Student: The target is an ADP-ribosylation factor family domain-containing protein from Ordospora, and the binder is a 66-residue minibinder.

Target sequence: MLGICEKLRSGMKMLRNRLFARNFRVVILGSEQSGKSTIVSKVFGQWPKSFRKQKDVDVYEFREGGINYTVYDVSGKRPLKARWDCLYRRSDVMLYCIDSNGSVDDLERSKEDLLSMLYRNIWTRRNMLVLGTKSEVDRAIGSKEMILAMDLLSIADREISCFSVSTENDMNIGMVKMWLKEQYDVAMVD

Starting binder: MKEYKLKVYYADTEETKEYEFDDVEKMFRFIYREVRDEKGFVLVENGDNTMYFKFHSGESLKEFLE

A model of the two together, with the target as the first chain:
């Protein structure tokens, strides 16, 4: 009897959160050549509920898998550090896109950009998913090599995942959607 | 059609365990319901090690990855 009442109460709470919860906020960062905009369309859909451009930031609203998202995508060739910092602090989670076929210099620059941003924002902890993009190419590095190259093991205070993905053959795109759902459930449903 | 092979390191007990799944949703539920709360590390070894999950601080994980 008590288990049934608890199940009913939990189900009603989940329904209320779906109807009245604020949008789940996702920032997408990474290098210009990592394919961020294609990742957005594959993960969240081609048709946002709304779109606005605010300087060099594209702001989308999507409904996907029963979740209302606000997605911040920083466009432009030279991202401002303050812009990354602001959007990072504003988000609930972060996607960080890296071309799995980049040169050693490209990977090192992506590492420095990520780690310096996290250091500048040491009091704001967001779970993050590193996406090794363009993983359909034979020479692409895998997630194990990406973890080591990006020094992700040194980040000790949060959940960090790293997936190899491809928008060409949809490799692990469904896994990105499931990761977002798990983060939503932890952050918004309780 | 192929199975997902997981290597899971449990930091509290310092044990490494292996699991197999043929259903991706069951694998995700296992990771987030059984491994996250134990502060484990997960490497999914489906061919080229395409997914990784870290729920705990990671210096000992270098030995696990090697």
């Amino acid at each position: 009897m008590l288990g049934i009442c608890e199940k009913l109460r939990s189900g009603m709470k989940m329904l209320r959160n779906r109807l009245f919860a604020r949008n789940f906020r996702v920032v997408i960062l990474g290098s210009e050549q990592s394919g961020k905009s294609t990742i957005v369309s594959k993960v969240f859909g081609q048709w946002p509920k709304s779109f606005r451009k605010q300087k060099d930031v594209d702001v989308y609203e999507f409904r996907e898998g029963g979740i209302n998202y606000t997605v911040y995508d920083v466009s432009g060739k030279r991202p401002l550090k303050a812009r990354w910092d602001c959007l990072y602090r504003r988000s609930d989670v972060m996607l960080y896109c890296i071309d799995s076929n980049g040169s050693v210099d490209d990977l090192e620059r992506s590492k420095e950009d990520l780690l310096s941003m996290l250091y500048r924002n040491i009091w704001t902890r967001r779970n993050m998913l590193v996406l090794g993009t363009k993983s359909e190419v034979d020479r692409a590095i895998g997630s194990k090599e990406m973890i080591l190259a990006m020094d992700l093991l040194s980040i000790a205070d949060r959940e960090i995942s790293c997936f190899s993905v491809s928008t060409e053959n949809d490799m692990n795109i469904g896994m990105v959607k499931m990761w977002l759902k798990e983060q939503y459930d932890v952050a918004m449903v309780d | 059609m192929k199975e997902y092979k997981l290597k899971v390191y449990y930091a509290d007990t310092e044990e490494t365990k292996e699991y197999e799944f043929d259903d991706v949703e069951k694998m995700f539920r296992f990771i987030y319901r059984e491994v996250r709360d134990e502060k484990g590390f997960v490497l999914v070894e489906n061919g080229d090690n395409t997914m990784y999950f870290k729920f705990h601080s990671g210096e000992s994980l270098k030995e696990f990855l090697e």

Where do they meet?

Tutor: Every structure and binding outcome here is a computed prediction, with nothing measured. The binder's fourth strand pairs with a target strand, its Tyr52 and Lys54 making backbone hydrogen bonds to target Cys162 and Ile160. On one side, binder Phe28, Tyr32 and Met51 meet a surface including target Phe163, Met175 and Trp179. On the other, the binder's second helix reaches target Lys144 and Leu153.

Student: The starting binder is our incumbent, the best design so far. Glu25Tyr + Asn49Tyr + Thr50Ser + Met51Gln: keep or toss?

Tutor: Toss; predicted binding worsens sharply. Binder Gln51 hydrogen-bonds to target Ser161 but gives up methionine's contacts with Asn172 and Met175. Binder Tyr49 takes those over, yet the backbone pairing with target Ile160 and Cys162 is lost, which may explain the drop.

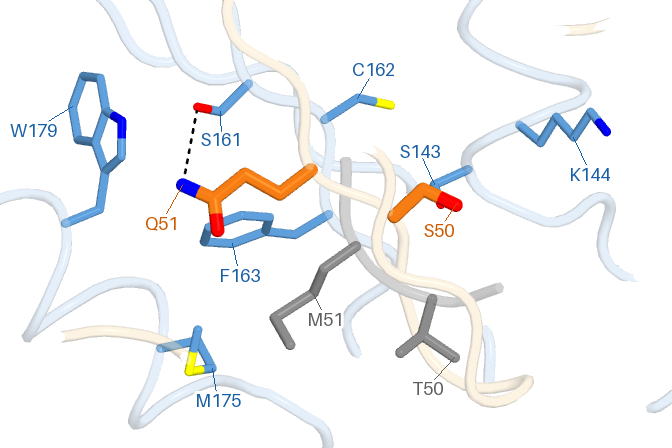
Met51Gln and Thr50Ser, old side chains gray and new ones orange, with target residues including Ser143, Ser161 and Phe163 in blue. These views use one predicted model apiece and draw its polar contacts as dashes; the text follows the consensus of the predictions, so the two can differ.

Student: What is the impact of Phe28Leu + Phe53Tyr + Phe55Arg + Leu65Asn on binding strength?

Tutor: Predicted strength falls steeply. The variant has no reliable placement, so its contacts are unknown. The original side chains lie against target Met175, Phe163, Glu159 and Lys144, respectively, and shrinking them or making them polar may remove too much packing.

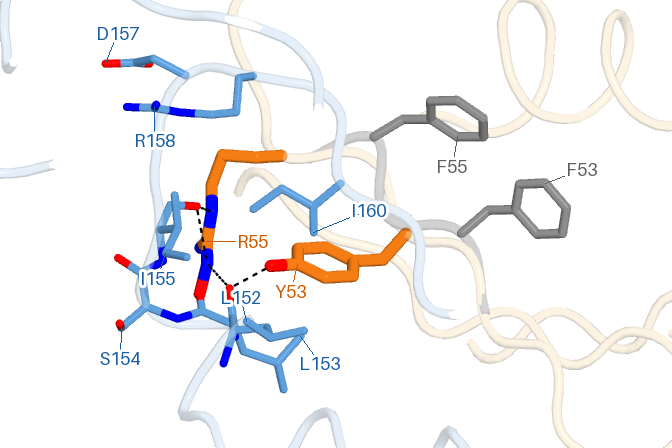
Phe53Tyr and Phe55Arg, with target Leu153, Arg158 and Ile160.

Student: Could Arg36Ser + Phe55Trp + Leu61Phe + Leu65Ala boost binding?

Tutor: No, it is expected to reduce binding. Binder Trp55 trades target Glu159 for Leu152, Leu153 and Ile160, and Phe61 gains nonpolar contacts too. However, Ala65 loses leucine's packing against target Lys144, and no single mutation can be blamed.

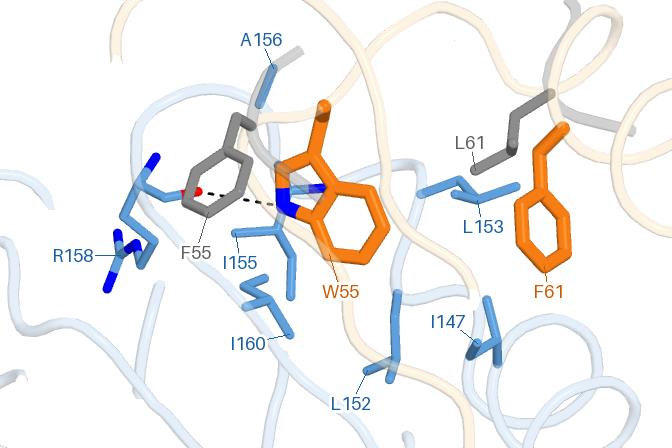
Phe55Trp and Leu61Phe near target Ile147, Leu153 and Ile160, with the old binder laid onto the new pose.

Student: Evaluate the effect of Lys54Val on affinity.

Tutor: Predicted affinity increases, making this the incumbent. Valine keeps the backbone pairing with target Ile160 and contact with Leu153, while losing lysine's hydrogen bond to the Ile155 backbone. This greasy patch probably prefers an uncharged side chain. Elsewhere, binder Phe28 gains contact with target Trp179, and Tyr32 bonds to target Gln183.

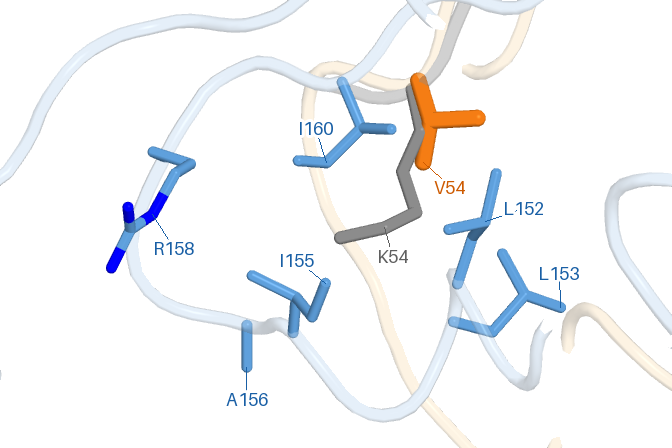
Lys54Val beside target Leu153, Ile155 and Ile160.

Student: In what direction, if any, would Tyr52Phe move binding?

Tutor: Predicted binding stays about level, so the incumbent remains. This strand residue still lies against target Lys144 and Ile147 and pairs with Cys162, though it stops packing against Ser143. The hydroxyl seems dispensable.

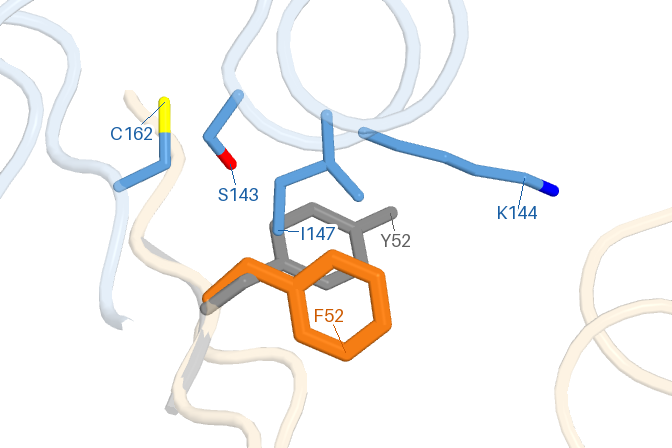
Tyr52Phe with target Ser143, Lys144, Ile147 and Cys162.

Student: Explain briefly how Phe41Val + Phe53Ser + Phe55His + Leu61Tyr changes binding.

Tutor: It severely erodes predicted binding. Binder Ser53 lacks the ring that rests on target Phe163, and the binder shifts, with His55 now pairing with target Ile160 and Met51 leaving Phe163. The ring may help align the strand, though this variant doesn't isolate it.

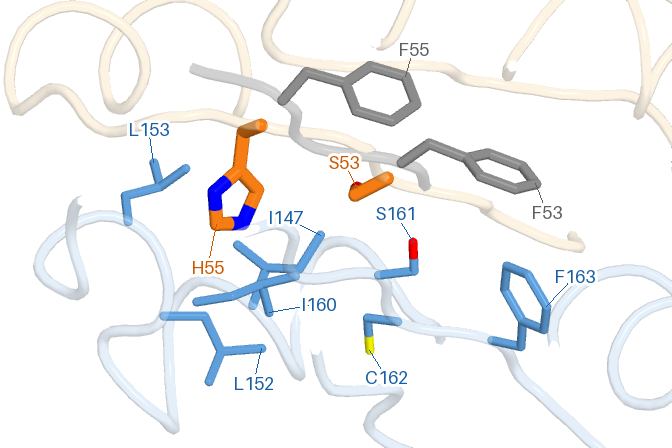
Phe53Ser and Phe55His with target Leu153, Ile160 and Phe163.

Student: Lys62Phe: keep or toss?

Tutor: Either; computed binding is essentially unaffected, and the incumbent retains lysine. On the binder's second helix, phenylalanine exchanges a salt bridge to target Asp151 for packing against Leu148, while still touching Leu153. The trade appears roughly even.

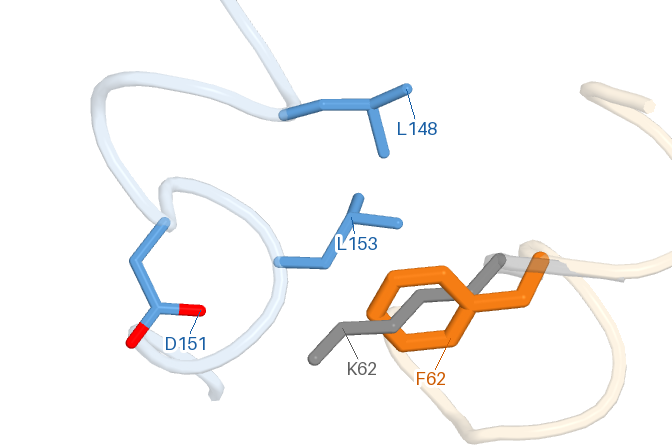
Lys62Phe beside target Leu148, Asp151 and Leu153.

Student: Identify the impact of Met51Lys on binding strength.

Tutor: Modelled strength decreases greatly. Lysine touches the same target residues, Phe163, Asn172 and Met175, so the contacts alone don't explain it. A likely cause is the cost of burying a charge against a largely nonpolar surface.

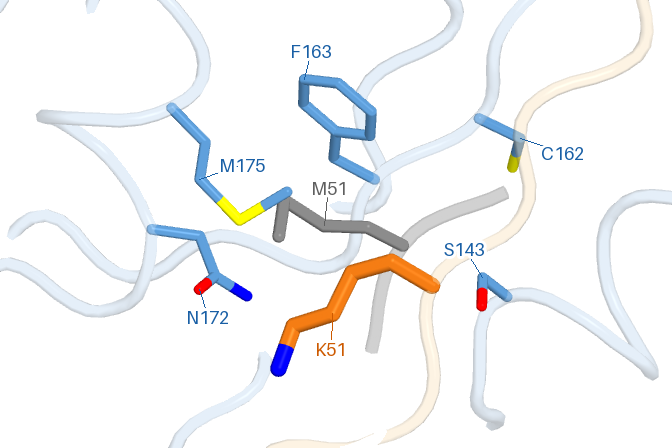
Met51Lys with target Phe163, Asn172 and Met175.

Student: Could Glu25Tyr + Phe28Tyr + Arg29Lys + Lys62Thr strengthen binding?

Tutor: No, the prediction is weaker binding. Binder Tyr28 keeps the ring's packing and adds a hydrogen bond to the target's Met175 backbone, while Thr62 loses the salt bridge to target Asp151. Burying the new hydroxyl could be costly, but the mutations' effects are entangled.

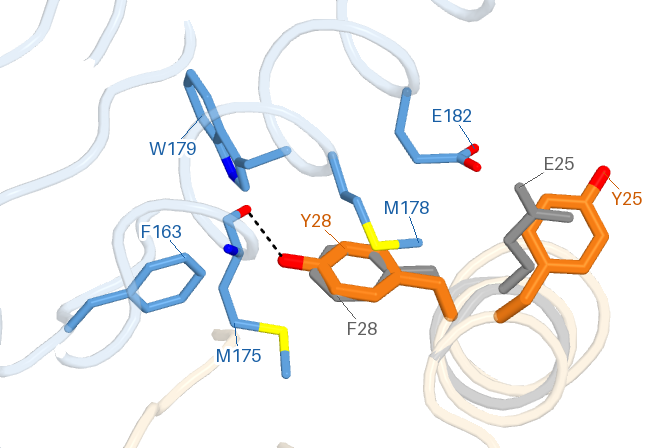
Phe28Tyr and Glu25Tyr with target Met175, Met178 and Trp179.

Student: How does Phe28Lys + Val54Leu + Phe55Met + Glu66Gln affect affinity?

Tutor: Predicted affinity drops sharply, and no dependable complex emerges. One suspect is Lys28, which puts a charge where the binder's ring covers target Met175, Met178 and Trp179. The result says little about Leu54 by itself.

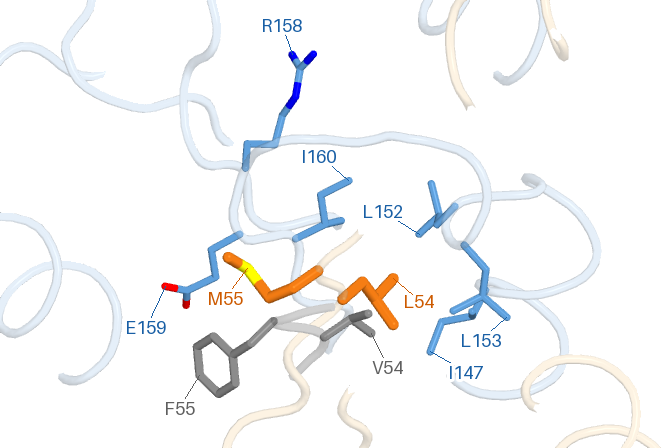
Val54Leu and Phe55Met with target Leu153, Glu159 and Ile160.

Student: Which way, if any, would Tyr4Glu + Phe28Leu + Tyr52Pro + Gly58Asn move binding?

Tutor: Far downward in the prediction, leaving the binder's placement uncertain. Proline has no backbone amide hydrogen, so it plausibly disrupts the pairing with target Cys162. The binder also loses the Tyr4 and Phe28 rings that contact target Met175.

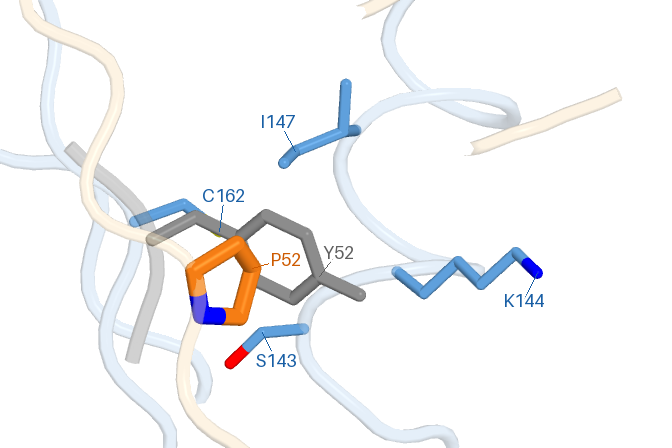
Tyr52Pro with target Ser143, Ile147 and Cys162.

Student: What does Leu65Phe do to binding?

Tutor: It leaves predicted binding much as it is, and the incumbent stands. This second-helix residue keeps its backbone hydrogen bond to target Lys144 and its packing on Lys144 and Leu153, while swapping Leu148 for Ile147. Either nonpolar side chain seems adequate.

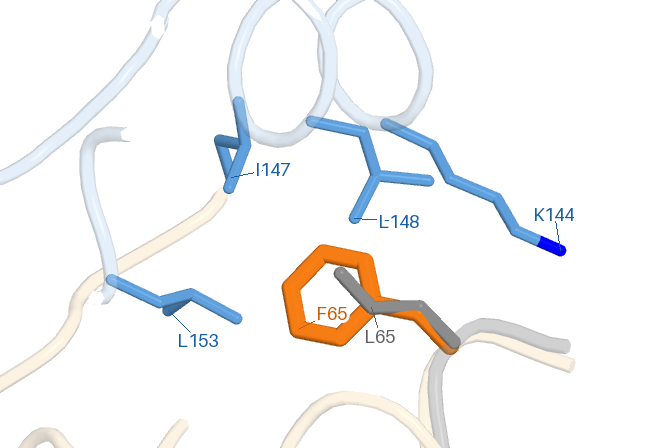
Leu65Phe among target Lys144, Ile147, Leu148 and Leu153.

Student: Tyr32Asn: keep or toss?

Tutor: Toss; computed binding is far worse. From the binder's first helix, tyrosine hydrogen-bonds to target Glu159, Trp179 and Gln183. Asparagine retains only the contact with Glu182. Although polar, it is presumably too short to reach those partners.

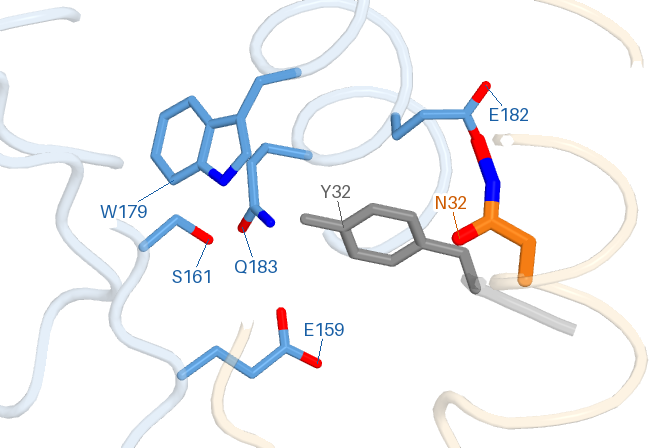
Tyr32Asn with target Glu159, Trp179, Glu182 and Gln183.

Student: What impact does Phe28Tyr alone have on binding strength?

Tutor: Predicted strength decreases. The hydroxyl again bonds to the target's Met175 backbone, and here contact with Glu182 is lost. The new bond probably fails to repay the cost of stripping water from a hydroxyl among nonpolar neighbours.

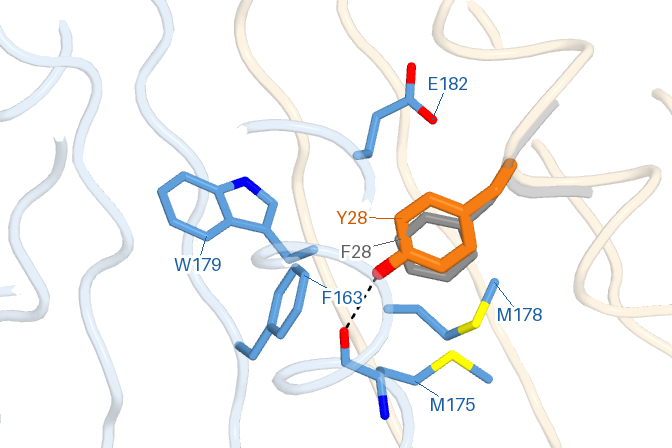
Phe28Tyr beside target Met175, Met178, Trp179 and Glu182.

Student: Could Phe55Tyr boost binding?

Tutor: No, it is predicted to reduce binding. Either ring at this binder loop position rests against target Glu159, and the contacts offer no clear reason for the difference.

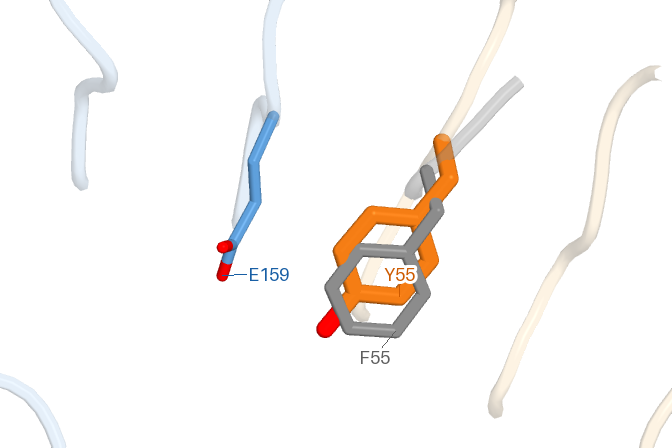
Phe55Tyr beside target Glu159.

Student: Evaluate what Tyr32Asp + Met51Phe + Tyr52Phe + Ser57Asn does to affinity.

Tutor: Expected affinity decreases greatly, with no trustworthy pose to inspect. Tyr52Phe is tolerated alone, which points toward the other mutations. Binder Asp32 lacks tyrosine's reach and would bring negative charge near target Glu159 and Glu182, making it a plausible contributor.

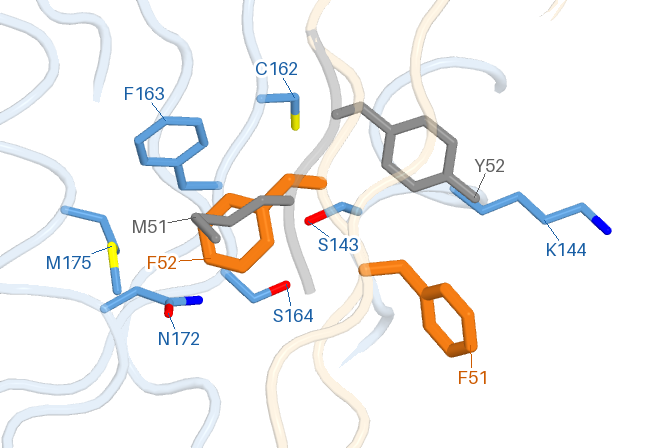
Tyr52Phe and Met51Phe near target Cys162, Phe163 and Met175, with the variant laid onto the earlier design's pose.

Student: In what direction, if any, would Lys2Ser + Met51Leu + Val54Ile + His56Phe move binding?

Tutor: Upward, by prediction, and this variant becomes the incumbent. Binder Leu51 preserves methionine's contacts with target Phe163, Asn172 and Met175. Ile54 extends beyond valine, adding packing against target Ile147 and Ile160. Neither Ser2 nor Phe56 touches the target consistently. Fuller packing at position 54 may help, but the credit belongs to the set.

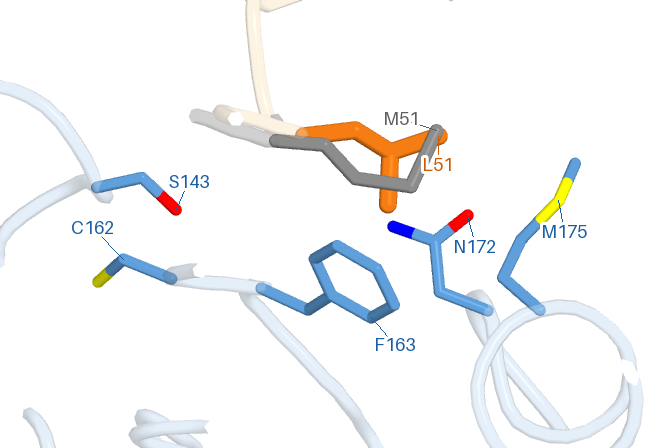
Met51Leu with target Phe163, Asn172 and Met175.

Student: Explain briefly how Ile54Trp changes binding.

Tutor: It boosts predicted binding and is carried forward. Tryptophan keeps the backbone pairing and the contacts with target Ile147, Leu153 and Ile160, and also reaches Leu152, Ser161 and Cys162. Its broad ring probably fills this nonpolar patch more completely. Meanwhile, target Glu159 exchanges its hydrogen bond with binder Tyr32 for a salt bridge with binder Arg36.

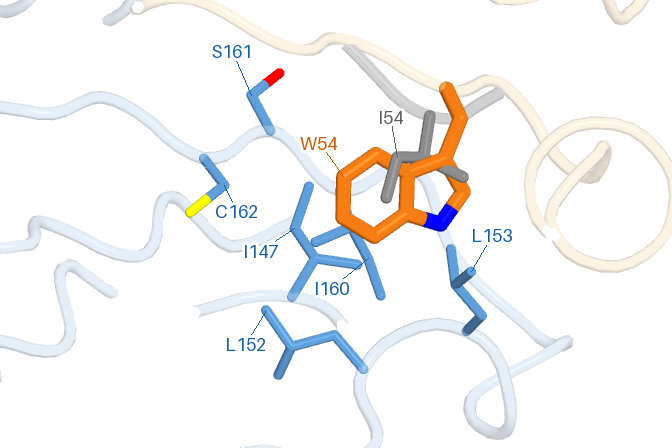
Ile54Trp among target Ile147, Leu152, Leu153, Ile160, Ser161 and Cys162.

Student: Which design is best overall?

Tutor: The incumbent, which carries Lys2Ser + Met51Leu + Lys54Trp + His56Phe relative to the start. Its predicted binding is far better, and its interface is modelled with confidence.

Final binder: MSEYKLKVYYADTEETKEYEFDDVEKMFRFIYREVRDEKGFVLVENGDNTLYFWFFSGESLKEFLE

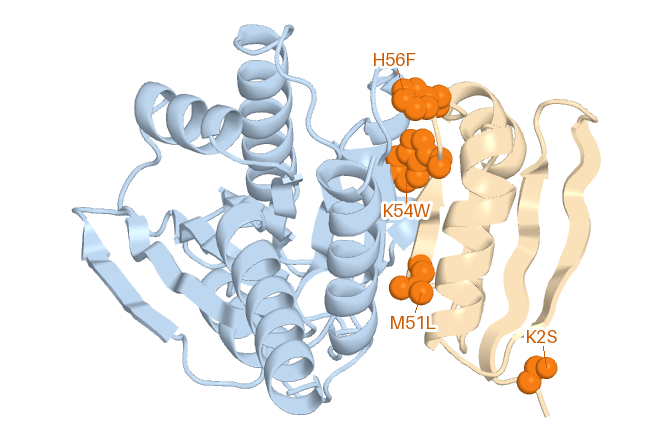
The whole final complex, target pale blue and binder pale orange, with side chains that differ from the start as orange spheres.

Student: What does this target want from a binder?

Tutor: The predictions favor a strand paired with target Ile160 and Cys162, with nonpolar packing on both sides. Binder position 54 offers the clearest gain: valine beats lysine, and tryptophan beats isoleucine against target Ile147, Leu153 and Ile160. Position 51 suits methionine or leucine against target Phe163 and Met175, while position 52 accepts tyrosine or phenylalanine. Phe53 looks worth retaining, though it changes only alongside other mutations.

On the binder's first helix, they favor Phe28 against target Met175, Met178 and Trp179, and Tyr32 reaching out to hydrogen-bond with Trp179 and Gln183. The second helix seems more tolerant, with phenylalanine making little difference at 62 or 65.

They disfavor lysine at 51, a short side chain at 32, added hydroxyls on Phe28 or Phe55, and probably proline in the pairing strand. An extra hydrogen bond or contact does not ensure better predicted binding; the side chain also has to suit its surroundings.